# Editing a nanobody against a GntR family regulator

The starting design was a 117-residue nanobody with no reliably predicted position on its target, a GntR family transcriptional regulator from Sphingobacteriaceae. All structures and binding effects described here were computed, not measured.

Target sequence: MFPYKNVINIDKDSKMAVYIQIANAIVNGIRNGTLKAGTHLPGSRELARILSVHRKTVIAAYDELDAQGWINIFPRRYVAVSERIPSLNPRKWNPQTA

Starting nanobody: QVQLVESGGGLVQAGGSLRLSCAASGITFDFFTMAWYRQDPGKQRALVARIYLAGTTNYDDSVKGRFTISRDNAKNTVHLQMNSLKPEDTAVYYCNARDMMDFGEYWGQGTQVTVSS

In silico complex, binder last:
């Protein structure tokens, strides 16, 4: 079980937007293997509650993760880590294939 | 009730251009990821282009450089500018909206695009 609250350390004083901080932390979890391909993520309401952020912030993070191919959104069902993880990430930390 | 209405399809010669429009009603456009799909007879719908909340776009490789997706949130519209059209672009084109609040998905009725040689 991925420890969202302990792993995602939001810095409201940072110049980096909070939704990007959330997205990057999730990407780090995917790349280091703690969030495995196919793992379900919390809904936007639940993650917002866990992280004490506005729901809109989580929605923006999930939108960015989806646009970059890290997650899939299954309509009216759930959100999950993509089965095909991007192999290149220029912000990178350690590039790994899914 | 959410409704998506496509327009702008028709018959065009190869090498020509068309601009598809999708008008949305019953939604707050700000939280919808919008896309165009197309369907050849007897096949499944395939993604052509998608535009995300922040304006990021993704395209199928077969249309990159020729098609441009855009959105106008003030008018609740999405467009697909289709240039350098080829006969293989012939299909029914569908507008798709995905609600990022509840991940609901909505489809338009489709508009026919026919590209003649």
């Amino acid at each position: 079980m991925f420890p969202y609250k302990n792993v995602i350390n939001i810095d409201k004083d940072s110049k980096m937007a909070v939704y990007i901080q959330i997205a990057n932390a999730i990407v780090n979890g995917i790349r280091n293997g703690t969030l495995k391909a196919g793992t379900h993520l919390p809904g936007s309401r639940e993650l917002a509650r866990i992280l004490s952020v506005h729901r809109k912030t989580v929605i923006a993070a999930y939108d960015e993760l989806d646009a970059q191919g890290w997650i899939n959104i299954f309509p009216r069902r759930y959100v999950a880590v993509s089965e095909r993880i991007p192999s290149l990430n220029p912000r990178k930390w350690n590039p790994q294939t899914a | 009730q959410v409704q998506l209405v496509e327009s702008g399809g028709g018959l065009v010669q190869a090498g020509g251009s068309l601009r598809l429009s999708c008008a949305a009603s019953g939604i707050t456009f700000d939280f919808f990821t919008m896309a165009w799909y197309r369907q050849d007879p007897g096949k499944q719908r395939a993604l052509v282009a998608r535009i995300y909340l922040a304006g990021t776009t993704n395209y199928d490789d077969s249309v990159k450089g020729r098609f441009t997706i855009s959105r106008d949130n003030a008018k609740n519209t999405v467009h697909l500018q289709m240039n350098s059209l080829k006969p293989e672009d012939t299909a029914v084109y569908y507008c798709n909206a995905r609600d990022m609040m509840d991940f609901g998905e909505y489809w338009g009725q489709g508009t026919q695009v026919t590209v003649s040689s």

Numbering runs sequentially along each chain rather than following an antibody scheme. Each step edited the binding loops (CDR1 to CDR3) of the incumbent, the best design so far, and only improvements were carried forward.

## Leucines in place of Tyr52 and Arg98

With both leucines, the binder was predicted to hold the target less firmly. An aromatic ring left CDR2 and a positive charge left CDR3, but neither design could be placed reliably, so contacts offered no explanation.

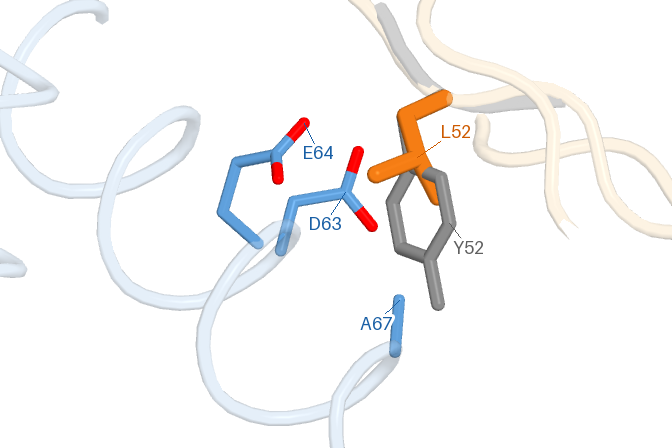
Leucine in place of Tyr52, superimposed near target Asp63, Glu64 and Ala67 (old side chain gray, new orange, target blue). Throughout, dashed lines are the polar contacts of just the one model drawn; the description keeps to bonds found in a majority of the models.

## Lysine in place of Ala54, alanine in place of Asp102

Once these edits were introduced, the predicted interaction weakened. Both made the loops more positive, although without a dependable structure the cause remained unknown.

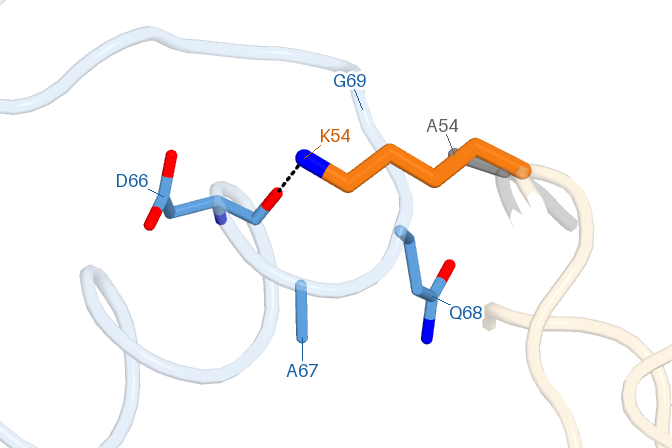
Lysine in place of Ala54, superimposed near target Asp66, Ala67 and Gln68.

## Leucines in place of Asp102 and Phe103

For this double-leucine variant, computed binding showed a loss relative to the incumbent. CDR3 had given up an acid and a ring, and the binder still lacked a clear site.

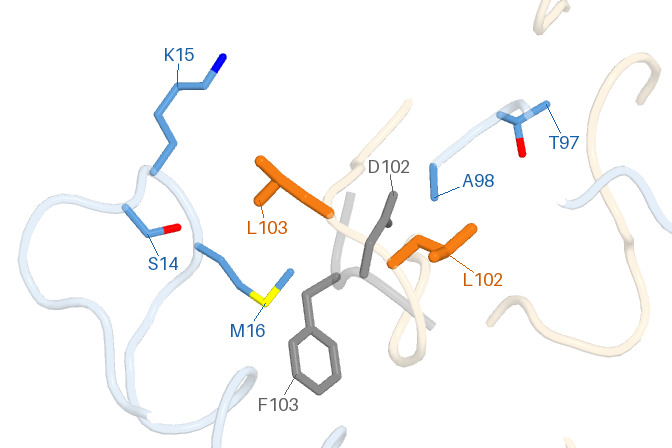
Leucines in place of Asp102 and Phe103, superimposed near target Lys15 and Met16.

## Glutamate in place of Asp102, leucine in place of Phe103

The modeled complex suggested that these edits tightened binding, and both were kept. A credible pose emerged, with Leu103 hydrogen-bonded backbone to backbone with target Arg76, and Glu102 grazing target Arg45, Arg55 and Arg76. The preceding variant also carried Leu103, so glutamate outperformed leucine at position 102, plausibly because an acid complemented these arginines.

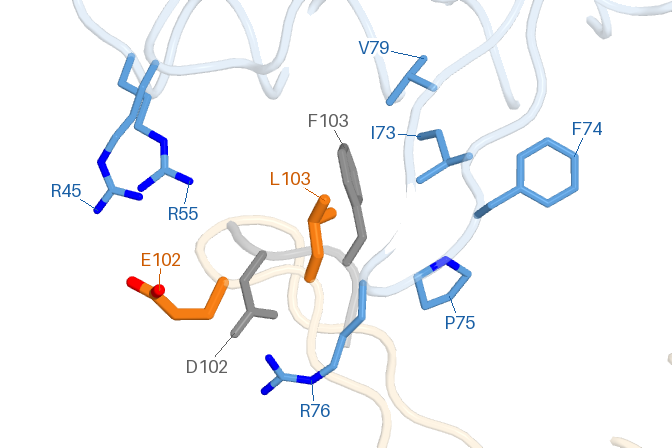
Glutamate and leucine in place of Asp102 and Phe103, near target Arg45, Arg55 and Arg76.

## Arginine in place of Tyr52, isoleucine in place of Leu53

Of the incumbent and this variant, the better predicted binder was the incumbent, by far. Tyr52 had rested against target Asp63, Asp66 and Ala67, while Leu53 touched that same Asp63 and hydrogen-bonded to it through its backbone. The variant had no reliable pose, perhaps because losing the ring or branching near the backbone spoiled this fit.

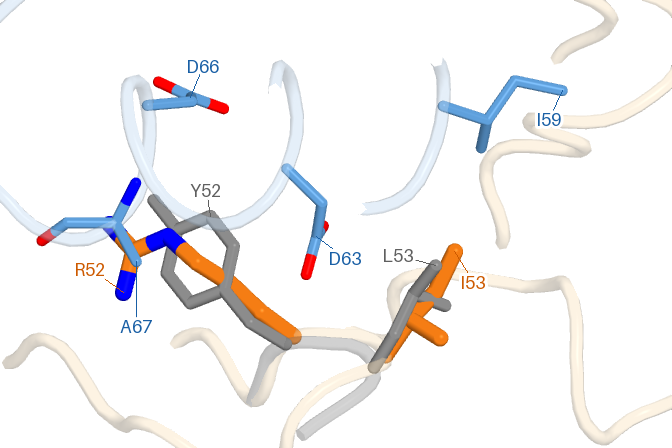
Arginine and isoleucine in place of Tyr52 and Leu53, superimposed near target Asp63 and Asp66.

## Lysines in place of Leu103 and Gly104

With two lysines, the binder was predicted to hold the target far less firmly. Leu103 had bonded to the backbone of target Arg76, which Gly104 brushed. Repulsion from that arginine may explain why the pose became uncertain.

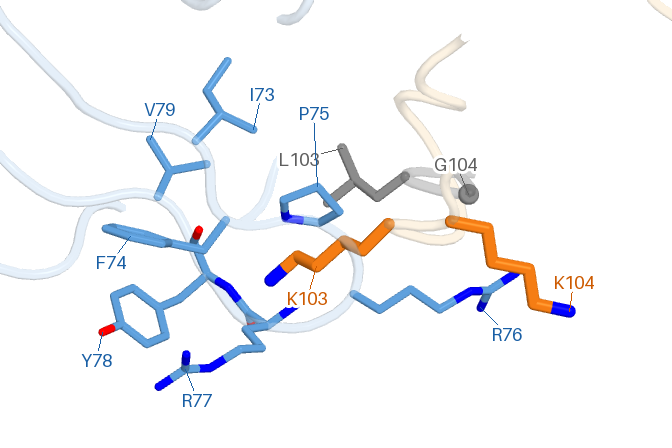
Lysines in place of Leu103 and Gly104, superimposed near target Arg76 and Arg77.

## Glutamate in place of Met101, leucine in place of Glu105

Once these edits were introduced, the predicted interaction strengthened, and both were retained. Glu101 preserved methionine's backbone hydrogen bond to target Arg55 and its packing against target Ile59. Leu105 still met target Pro75 and also reached target Ala98. Either the acid near an arginine or the added packing could have helped.

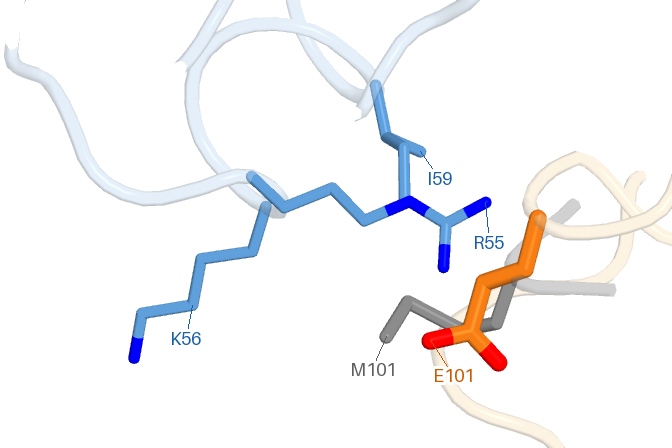
Glutamate in place of Met101, near target Arg55, Lys56 and Ile59.

## Isoleucine in place of Arg50, glutamine in place of Tyr106

Computed binding for this variant showed a large loss. Arg50 had lain against target Trp93, whereas Tyr106 only skimmed target Arg76. Arginine pairs well with aromatic rings, but the variant's placement was uncertain and neither edit was tested alone.

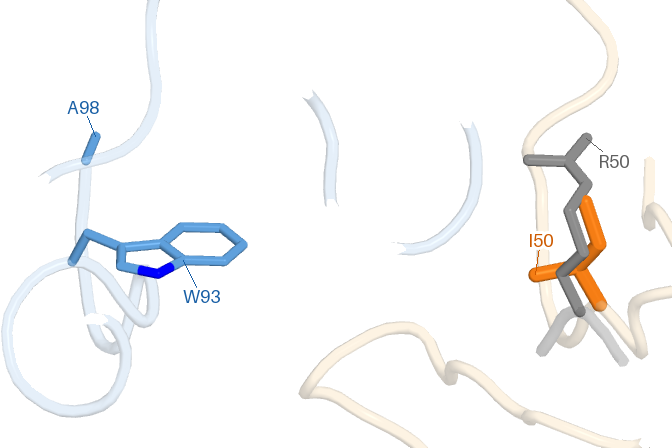
Isoleucine in place of Arg50, near target Trp93 and Ala98.

## Serine in place of Met100, lysine in place of Glu102

Modeling suggested that this pair loosened binding greatly. Met100 had nestled against target Tyr62, Asp63 and Ile73, and Glu102 had by now formed a salt bridge with target Arg55. No convincing pose remained, presumably because serine was too small, lysine reversed the charge, or both.

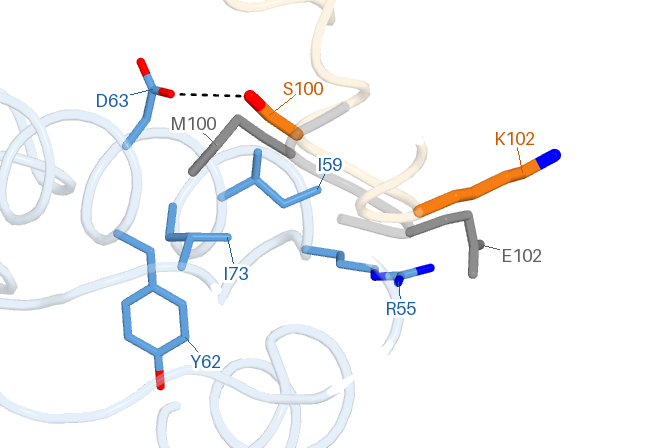
Serine and lysine in place of Met100 and Glu102, near target Arg55, Tyr62 and Ile73.

## Methionine in place of Ala54

Between the incumbent and the methionine variant, the better predicted binder was the variant, which took over. Alanine had scarcely reached target Tyr19 and Asp63, whereas the longer methionine packed against the tyrosine. Binder Thr56 also gained a hydrogen bond to target Glu64. The benefit of this single edit probably came from its greater nonpolar reach.

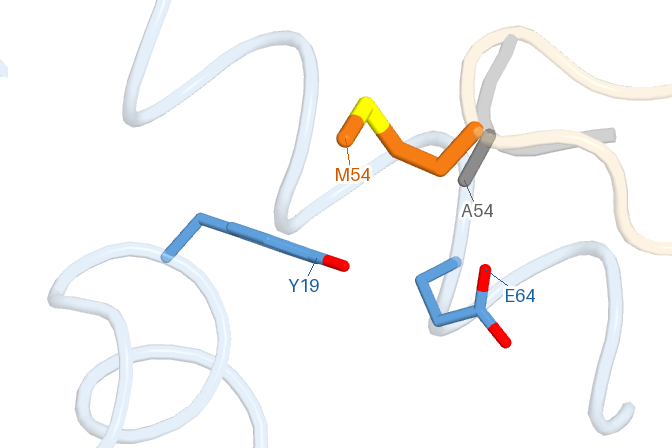
Methionine in place of Ala54, near target Tyr19 and Glu64.

## Serine in place of Thr56, valine in place of Leu103

With these edits, the binder was expected to hold the target much less firmly. Thr56 had engaged target Glu64 and Ala67, while Leu103 supplemented its backbone bond by packing against target Ile73, Pro75 and Tyr78. Each side chain lost just one carbon, yet the pose became unreliable, suggesting a close fit at one or both sites.

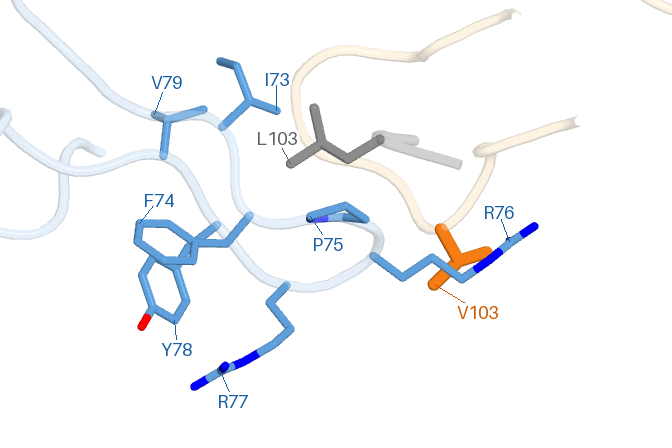
Valine in place of Leu103, superimposed near target Ile73, Pro75 and Tyr78.

## Tyrosine in place of Met100, glutamate in place of Leu105

Once these edits were made, the computed interaction strengthened, and the variant became the incumbent. Tyr100 kept methionine's contacts with target Tyr62, Asp63 and Ile73, added target Asp66, and hydrogen-bonded to both aspartates. The restored Glu105 met target Pro75 as leucine had, making tyrosine the likelier contributor, though this was not isolated.

Elsewhere, Met54 gained a backbone hydrogen bond to target Asp63, and Leu103 reached target Val79. Binder Thr33 and Thr56 lost their respective hydrogen bonds to target Asp63 and Glu64, and binder Arg98 lost its salt bridge to target Asp66.

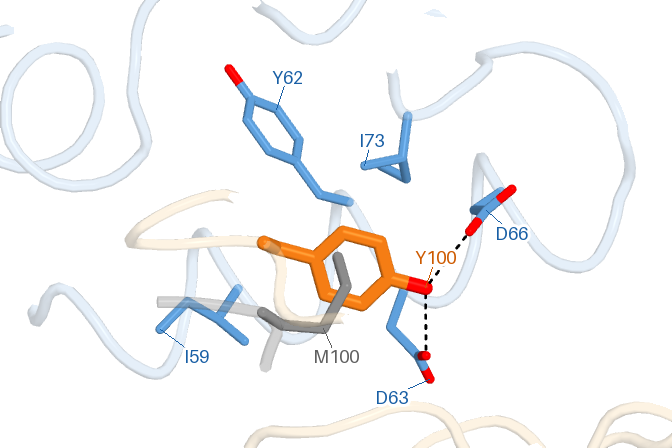
Tyrosine in place of Met100, near target Tyr62, Asp63, Asp66 and Ile73.

## Proline in place of Tyr100, threonine in place of Leu103

For this variant, predicted binding fell far below the incumbent's. Proline could not reproduce tyrosine's bonds to the target aspartates, and threonine offered less nonpolar surface to target Tyr78 and Val79. Either might explain the absence of a trustworthy pose.

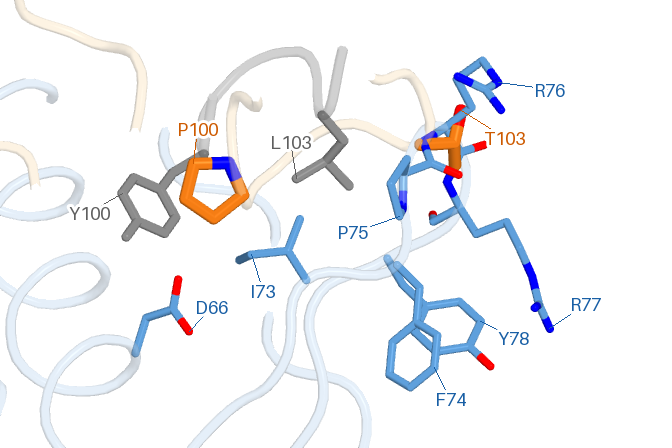
Proline and threonine in place of Tyr100 and Leu103, superimposed near target Asp66, Ile73 and Tyr78.

## Isoleucine in place of Leu53, glutamine in place of Tyr100

The model suggested that these edits loosened binding sharply. Both original residues had packed against and hydrogen-bonded to target Asp63, and their replacement left the placement unresolved. Glutamine can form hydrogen bonds but lacks a ring's broad surface, although isoleucine may also have been responsible.

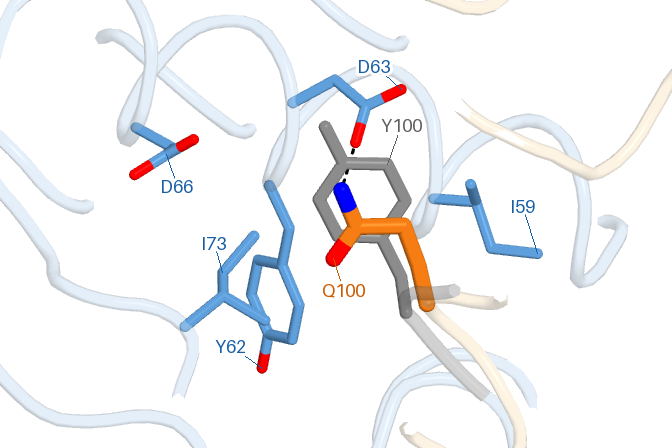
Glutamine in place of Tyr100, near target Tyr62, Asp63 and Asp66.

## Tyrosine in place of Leu53

Of the incumbent and the Tyr53 variant, the incumbent was much the better predicted binder. Tyrosine kept the backbone bond to target Asp63 and leaned on target Lys56 and Ile59, but the pose shifted. Despite new contacts for binder Phe31 and Met54, Thr56 left target Ala67, Glu101 left target Ile59, and Leu103 lost its bond to target Arg76. Accommodating the ring apparently cost more than it returned.

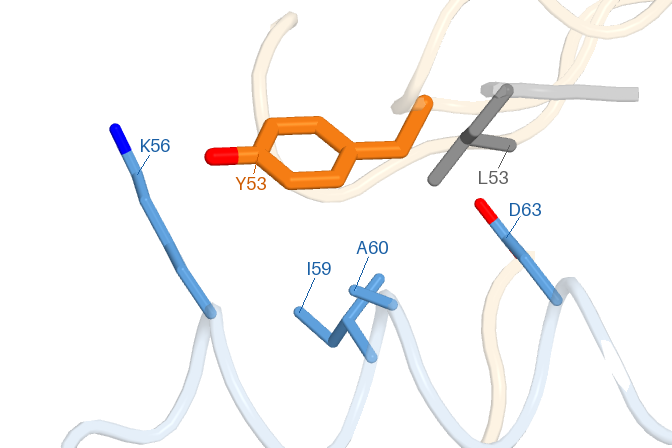
Tyrosine in place of Leu53, near target Lys56, Ile59 and Asp63.

## Lysine in place of Leu53

With this lysine, the binder was predicted to hold the target far less firmly. Although leucine had touched the acidic target Asp63, a positive charge here yielded no dependable pose. Nearby target Lys56 and Ile59 may have favored a compact, nonpolar neighbor.

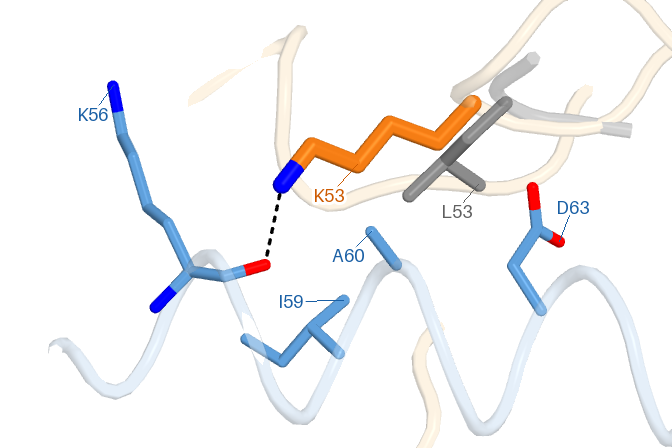
Lysine in place of Leu53, near target Lys56, Ile59 and Asp63.

## Tyrosine in place of Phe31, lysine in place of Arg98

Once these edits were introduced, the modeled interaction weakened greatly. Tyr31 lay against target Lys56 as phenylalanine had, and Lys98 packed against target Ile73, which arginine had only grazed. Leu103 gained contact with target Pro75 while Glu101 lost target Ile59. These modest changes did not explain so large a loss.

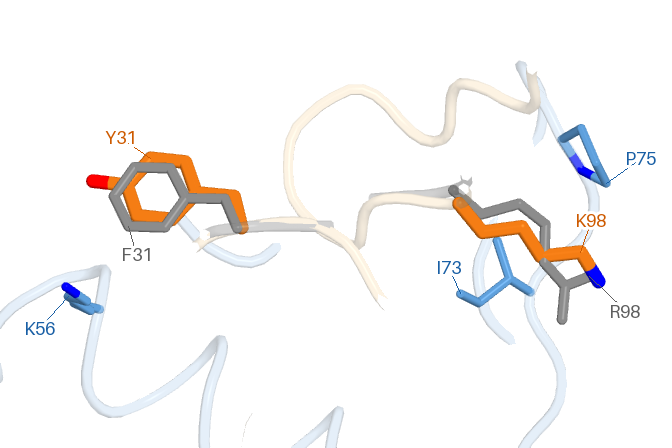
Tyrosine and lysine in place of Phe31 and Arg98, near target Lys56, Ile73 and Pro75.

## Tyrosine in place of Arg98

Computed binding for the Tyr98 variant showed a large loss. Yet the ring packed against target Ile73, Thr33 regained its bond to target Asp63, and Leu103 reached target Arg77. The contacts did not account for the outcome.

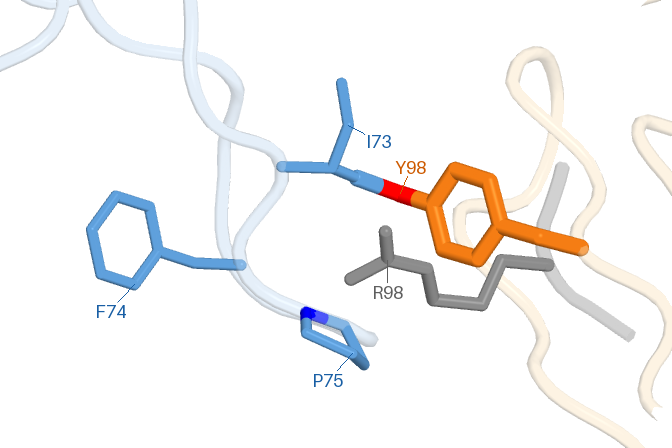
Tyrosine in place of Arg98, near target Ile73, Phe74 and Pro75.

## Glycine in place of Arg98

Modeling suggested that glycine loosened binding severely, leaving no well-defined pose. Arginine had made only glancing contact with target Ile73 and Pro75, yet every variant replacing it fared worse. It may have supported the shape of CDR3.

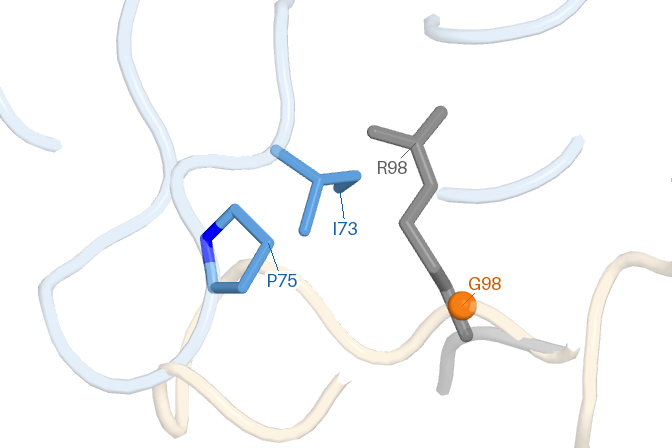
Glycine in place of Arg98, superimposed near target Ile73 and Pro75.

## The accumulated edits

The best design came from the twelfth step and was predicted to bind far better than the start, with moderate confidence in its interface. It carried methionine in place of Ala54, tyrosine in place of Met100, glutamates in place of Met101 and Asp102, and leucine in place of Phe103.

Final nanobody: QVQLVESGGGLVQAGGSLRLSCAASGITFDFFTMAWYRQDPGKQRALVARIYLMGTTNYDDSVKGRFTISRDNAKNTVHLQMNSLKPEDTAVYYCNARDYEELGEYWGQGTQVTVSS

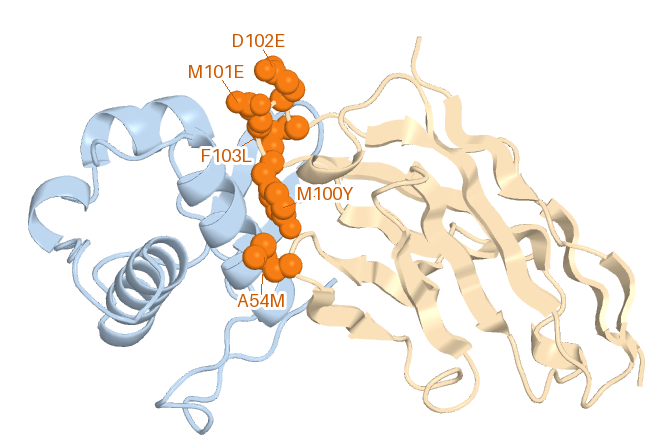
The final complex, with the target pale blue, the binder pale orange and altered side chains as orange spheres.

In CDR3, the predictions favored a hydrogen-bonding aromatic at position 100 against target Asp63 and Asp66, and acids at 101 and 102. Both acids ultimately formed salt bridges to target Arg45, and Glu101 also to target Arg55. Leucine suited position 103, packing against target Tyr78 and Val79 while its backbone bonded to target Arg76.

In CDR2, they favored Tyr52, Leu53 and Thr56 along the target helix bearing Asp63 and Ala67, with a long nonpolar residue at 54 reaching target Tyr19. Binder Phe31 and Glu105 completed the interface against target Lys56 and Pro75. The predictions disfavored bulk or positive charge at binder position 53, replacement of binder Arg98 and, on the evidence of paired edits, smaller residues at 100 or 103 and lysines at 102 to 104.